The starting design is a 112-residue nanobody modelled against 5-carboxymethyl-2-hydroxymuconate isomerase from Pseudoalteromonas. All structures and binding effects described here are computed, not measured.

Target: MSEMHLLDVLHEAAASTQLFDPTTIKSRAMAFKHFKLGNNKCGFVHVQAHIIEGRTVEQKQYLSDTLLQQLETHLPGHYQLSIHIYDLMPQIYRKN

Starting design: EVQLVESGGGLVQAGGSLRLSCVASGITISNYLMAWYRQPPGNERDWVATIHKDIINYADSVKGRFTVSRDNAKNTLYLQMNSLEPEDTATYYCWDLRYRIWGQGTLVTVSS

Modelled complex:
Amino acid sequence: MSEMHLLDVLHEAAASTQLFDPTTIKSRAMAFKHFKLGNNKCGFVHVQAHIIEGRTVEQKQYLSDTLLQQLETHLPGHYQLSIHIYDLMPQIYRKN
Amino acid sequence: EVQLVESGGGLVQAGGSLRLSCVASGITISNYLMAWYRQPPGNERDWVATIHKDIINYADSVKGRFTVSRDNAKNTLYLQMNSLEPEDTATYYCWDLRYRIWGQGTLVTVSS
Repeated sequence: MSEMHLLDVLHEAAASTQLFDPTTIKSRAMAFKHFKLGNNKCGFVHVQAHIIEGRTVEQKQYLSDTLLQQLETHLPGHYQLSIHIYDLMPQIYRKN
Repeated sequence: EVQLVESGGGLVQAGGSLRLSCVASGITISNYLMAWYRQPPGNERDWVATIHKDIINYADSVKGRFTVSRDNAKNTLYLQMNSLEPEDTATYYCWDLRYRIWGQGTLVTVSS
């Protein structure tokens, strides 16, 4: 499974939560050639979602659960998977 | 093979009620994100509601009138539609996020 396929399914999963204006979602991926895990899994995928602050803990859990379920659906159980949601402060965030 | 099959559409008078069903096969619906969308005649598909685990979200236009539920034993997602308005006329679709699968739709026509 390519990084582009994973990116596409995660992008749509984020949009499907209805937490965002879909036109504002920007997604990117990077594969690391060298890594080490403390277990016998064949690799890992970590997702960082940076969102404007103001959502509740429950809404953030909904987002992370949605993304994790999509990863589990598309990556069978030999991968270590994790998601973390980060708040952006609107007072210091700028975009065009 | 994964399938979603909607049913329960029909003609109803304004102010009336309908209950739509989406029967899933090839997948279980419990705890997974599923949604209802609708496509008014000649328009694009609009989001109606989403259920993920116990969290349900509704579009503003249907809040208070529509209720989503699921019956895990029957592997069926429901949309209860009350206080129907002519603007609710559309083909209603069930959608599964996991495989991005749509049902074939069920037509709801609300007459004034």

Residues are numbered sequentially along each chain, without an antibody numbering scheme. The binder lies across two target helices. Its CDR1 meets target Q69, and its CDR2 covers target Y62, D65, T66 and Q69. CDR3 spans both helices, from target D8, E12, A13 and S16 to Q70, T73 and H74, while framework W47 rests on target Q18 in a loop. Each mutant is made from the running best, initially this design, and compared with it.

The first mutant carries K53Y in CDR2, where the lysine forms a salt bridge with target D65. With this swap, binding is expected to decrease. The mutant has no reliable pose, but tyrosine is neutral, so losing the charge pair is a likely cause.

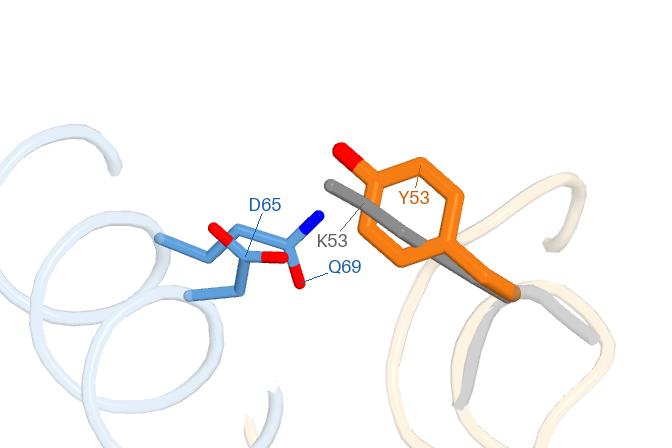
K53Y is laid onto the earlier pose near target D65 and Q69, with the old side chain gray, the new one orange and target residues blue. Dashes in these pictures mark polar contacts in a single prediction; the description keeps to bonds found in a majority of the models.

The next mutant combines K53Y with L33F in CDR1, where the leucine only grazes target S16, Y62, T66 and Q69. The predicted outcome is a loss of binding, again without a dependable pose. Since K53Y is unfavorable alone, this says little about phenylalanine at 33.

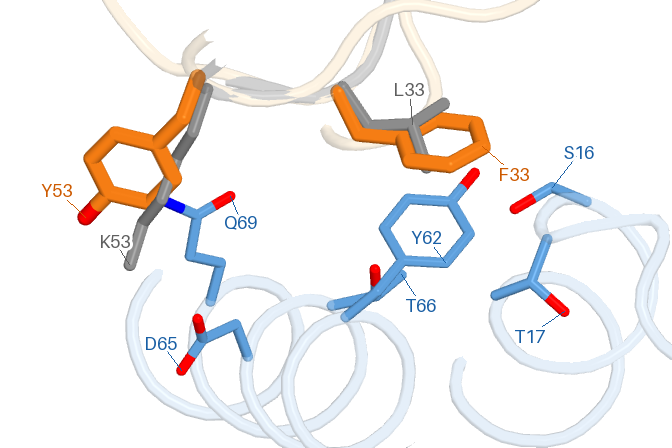
L33F and K53Y are laid onto the earlier pose near target S16, Y62, D65 and Q69.

In CDR3, R98H replaces an arginine that lies against target T73 and makes a backbone hydrogen bond to H74. The swap renders the modelled binder less sticky, and its placement is uncertain. The shorter, stiffer histidine may be unable to follow the helix surface as arginine does.

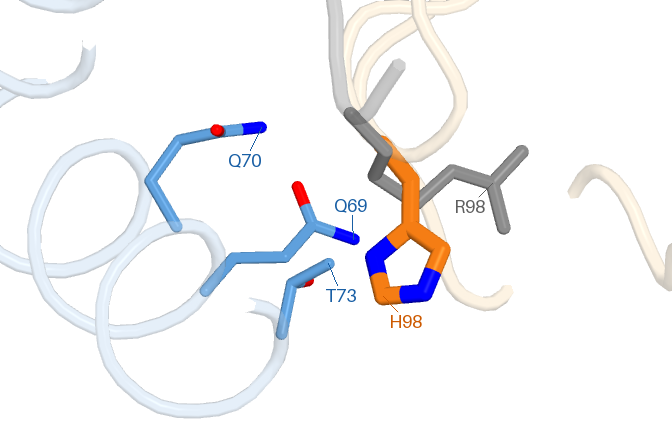
R98H is shown with target Q69, Q70 and T73.

L33V and H52Y come together. Binder L33 makes only glancing contacts, whereas H52 in CDR2 sits against target Y62, D65, T66 and Q69 and hydrogen-bonds to the last two. Predicted binding suffers, and no clear pose emerges. Tyrosine may be too large for the histidine's site, though the smaller valine could also contribute.

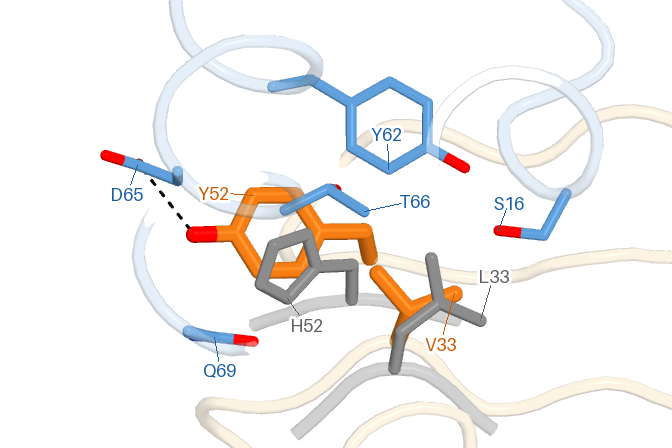
H52Y and L33V are shown with target S16, Y62, D65, T66 and Q69.

T50N and I56K both alter CDR2. The threonine brushes target S16, Q18 and Y62, and the isoleucine has no lasting target contact. The pair is expected to strengthen the complex greatly, and this mutant becomes the running best. N50 hydrogen-bonds to target Y62 and the backbone of S16, and binder L33 settles against S16, although H52 loses its contacts with target D65 and T66. The asparagine's amide plausibly helps by linking the two helices. K56 makes no steady contact, but this mutant cannot separate the two swaps.

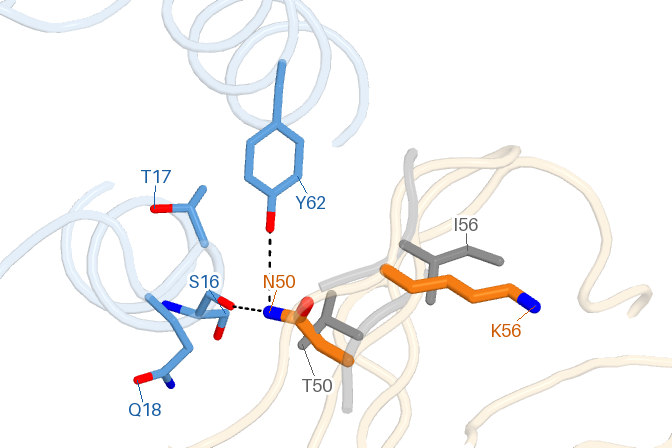
T50N and I56K are shown with target S16, T17, Q18 and Y62.

R98N changes the arginine that still contacts target T73 and H74. Binding is expected to fall below that of the running best. N98 hydrogen-bonds to target Q69, and binder H52 and R100 gain bonds to target D65 and Q70. However, the arginine's contacts disappear, as do the bonds from binder N31 and H52 to target Q69 and from binder L97 to Q70. As with histidine, a shorter side chain seems a poor substitute here.

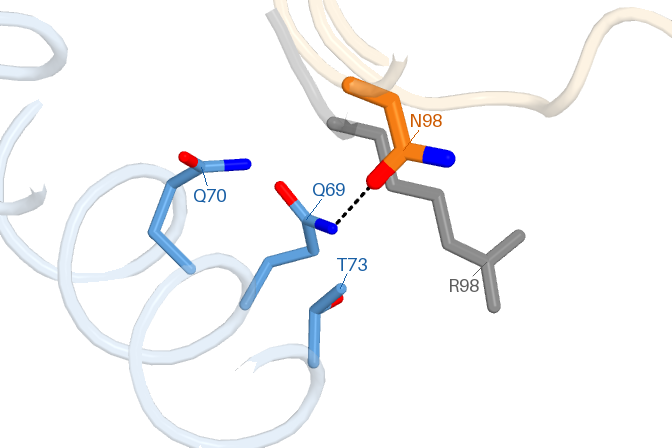
R98N is shown with target Q69, Q70 and T73.

The next mutant pairs L33S with I55L in CDR2. Both old residues press against target Y62, and L33 also meets S16. The computed outcome is a large loss of binding, with no trustworthy pose. Serine removes most of a nonpolar side chain and leucine branches differently from isoleucine, so either could loosen the packing around the target's tyrosine.

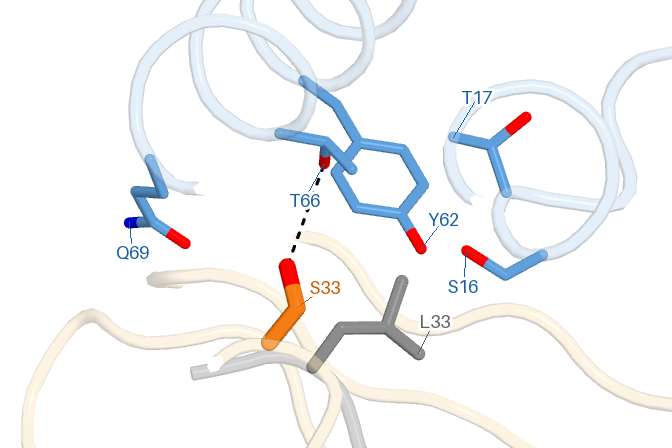
L33S is shown with target S16, T17, Y62, T66 and Q69.

I55F alone replaces the isoleucine, whose only packing partner is target Y62. The swap makes the binder stickier in the prediction and joins N50 and K56 in the running best. F55 keeps Y62 and extends to target E58 and Q59, probably because its broad ring covers more of the helix, including the nonpolar stems of those polar side chains. Elsewhere, binder L33 shifts from target S16 to T17 and H52 regains D65, while binder W95 and R100 lose packing with target E12 and V9, respectively.

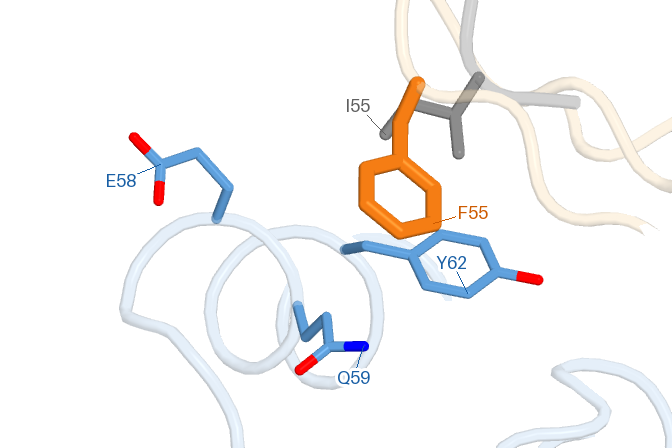
I55F is shown with target E58, Q59 and Y62.

N50T restores the original threonine in place of an asparagine that now hydrogen-bonds to target Y62 and the backbone of S16 and T17. Modelled binding suffers. T50 only skims target S16, Q18 and Y62, and binder W95 loses its packing on S16 as L33 regains it. This single swap supports the inference that the asparagine's hydrogen bonds are useful in this setting.

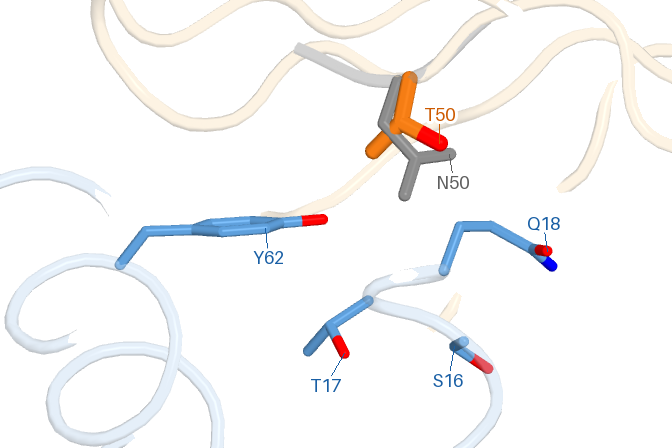
N50T is shown with target S16, T17, Q18 and Y62.

N57S shortens a CDR2 residue in faint contact with target T17 and Q18. It is expected to leave the complex about as strong as before, and the running best keeps N57. The serine just brushes target Y62, so one marginal contact appears to replace another.

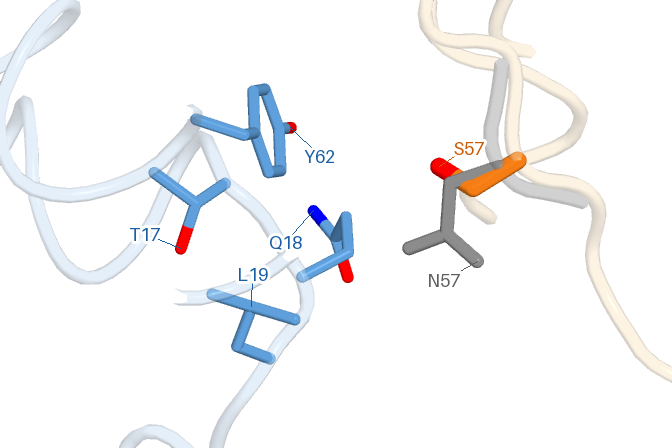
N57S is shown with target T17, Q18, L19 and Y62.

N50T and F55I together revert the asparagine bonded to target S16, T17 and Y62 and the phenylalanine covering E58, Q59 and Y62. Binding is expected to decrease sharply. The asparagine's bonds vanish and I55 reaches only Y62, which binder H52's renewed bond to target T66 apparently cannot offset. This mutant is the starting design plus K56, suggesting that the lysine alone does not account for the earlier gain.

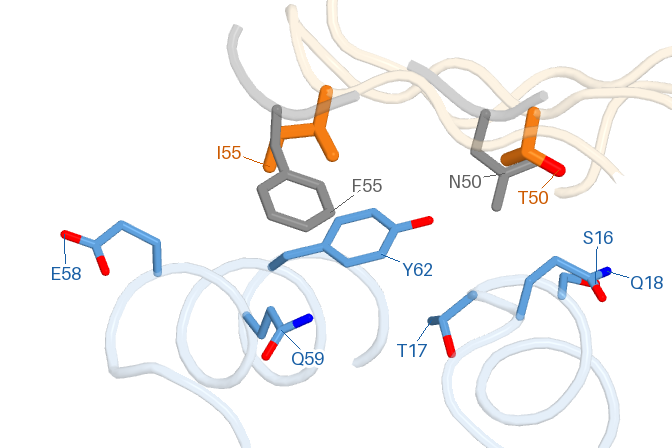
N50T and F55I are shown with target S16, T17, Q18, E58, Q59 and Y62.

L33Y and L97E replace two leucines. L33 touches target T17 and Y62, while L97 in CDR3 nestles against target A13, S16 and Q70, with a backbone hydrogen bond to Q70. The predicted outcome is a large loss of binding, and the pose is unresolved. Burying a charged glutamate between the helices could be costly, as could burying the tyrosine's hydroxyl, and neither swap is isolated.

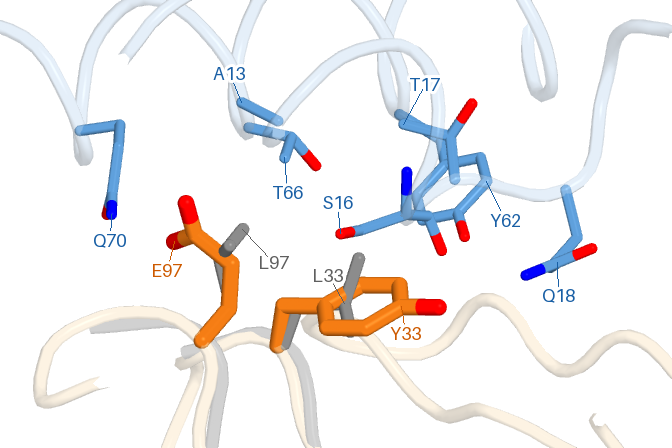
L97E and L33Y are laid onto the earlier pose near target A13, S16, T17, Y62 and Q70.

Y32N and H52D remove two rings. Y32 in CDR1 leans on target Q69, and H52 hydrogen-bonds to Q69 while touching Y62 and D65. The swaps render the modelled binder far less sticky, with no credible pose. Both reduce the surface available for packing, and the aspartate may also be repelled by target D65.

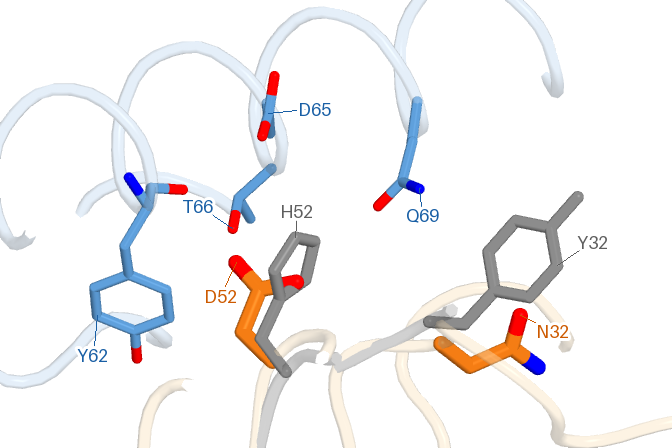
H52D and Y32N are laid onto the earlier pose near target Y62, D65, T66 and Q69.

L33F is now paired with N50T. The leucine lies against target T17 and Y62, and the asparagine bonds to S16, T17 and Y62. Predicted binding improves, and the mutant becomes the running best. F33 contacts target S16, Y62 and T66 and makes a backbone hydrogen bond to Q69, while T50 rests on Y62. Binder H52 regains its bond to target T66 and packs against T66 and Q69, although binder N31 and Y37 lose bonds to target Q69 and Q18.

Because N50T alone is unfavorable on the same background, the gain points to F33, at least alongside threonine. Its ring probably fills the space between the helices, providing through packing the link that N50 makes through hydrogen bonds. F33 with N50 remains untested.

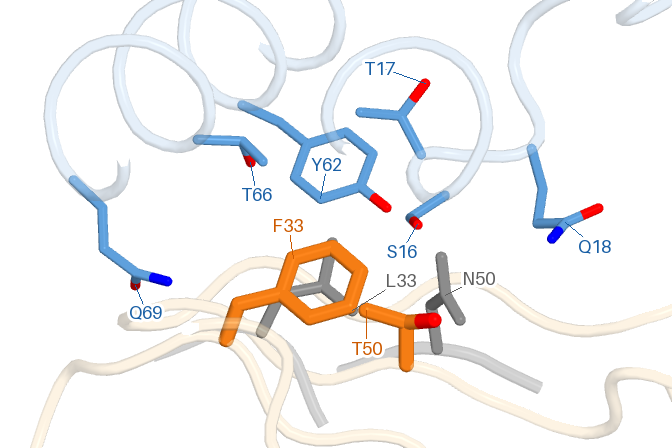
L33F and N50T are shown with target S16, T17, Q18, Y62, T66 and Q69.

L97H replaces the leucine seated against target A13, S16 and Q70. It is expected to weaken the complex greatly, and the binder cannot be placed with confidence. A flat, polar ring probably fits poorly where a branched, nonpolar side chain meets the target's alanine, which agrees with the result for the mutant carrying E97.

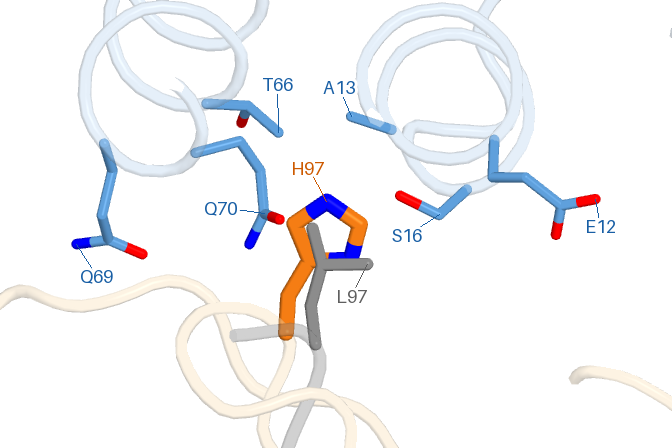
L97H is shown with target A13, S16, T66, Q69 and Q70.

W95H and R98T shrink two CDR3 residues. The tryptophan covers target S16, and the arginine now lies along target Q69 and T73. With both swaps, binding is expected to drop steeply, and no convincing pose is found. Lost reach at 98 would fit the other swaps there, but the smaller ring at 95 may matter too.

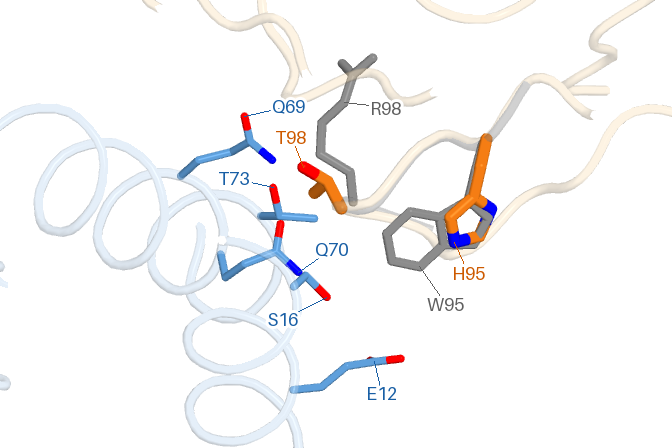
R98T and W95H are laid onto the earlier pose near target E12, S16, Q69, Q70 and T73.

The best design overall is therefore the mutant made with L33F and N50T. With position 50 back to threonine, it differs from the start by L33F, I55F and I56K. Its modelled interface is confident, and it is predicted to bind far better than the starting design.

Final design: EVQLVESGGGLVQAGGSLRLSCVASGITISNYFMAWYRQPPGNERDWVATIHKDFKNYADSVKGRFTVSRDNAKNTLYLQMNSLEPEDTATYYCWDLRYRIWGQGTLVTVSS

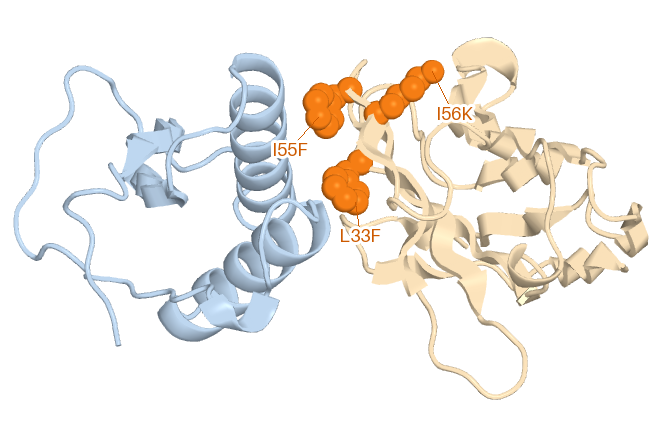
The final complex has the target in pale blue, the binder in pale orange and the side chains that differ from the start as orange spheres.

The predictions favor a binder that bridges both target helices and surrounds target Y62. They favor phenylalanine at binder position 55, covering target E58, Q59 and Y62, and at 33, between target S16, Y62 and T66. Position 50 depends on its neighbor: asparagine is preferred beside L33, while threonine serves beside F33. They also favor keeping the positive K53 opposite target D65, the nonpolar L97 against target A13, S16 and Q70, and the long R98 along target Q69 and T73.

Binder Y32, H52 and W95 contribute rings to the modelled interface, but are changed only in pairs of swaps, so their individual importance is less certain. Binder W47, Y99 and R100, the last salt-bridged to target E12, are never varied. Position 57 tolerates serine, and K56 has no demonstrated role. The predictions argue against removing the charge at 53, shortening 98 or placing a polar residue at 97, and, more tentatively, against shrinking 33 or putting an acid at 52 beside target D65.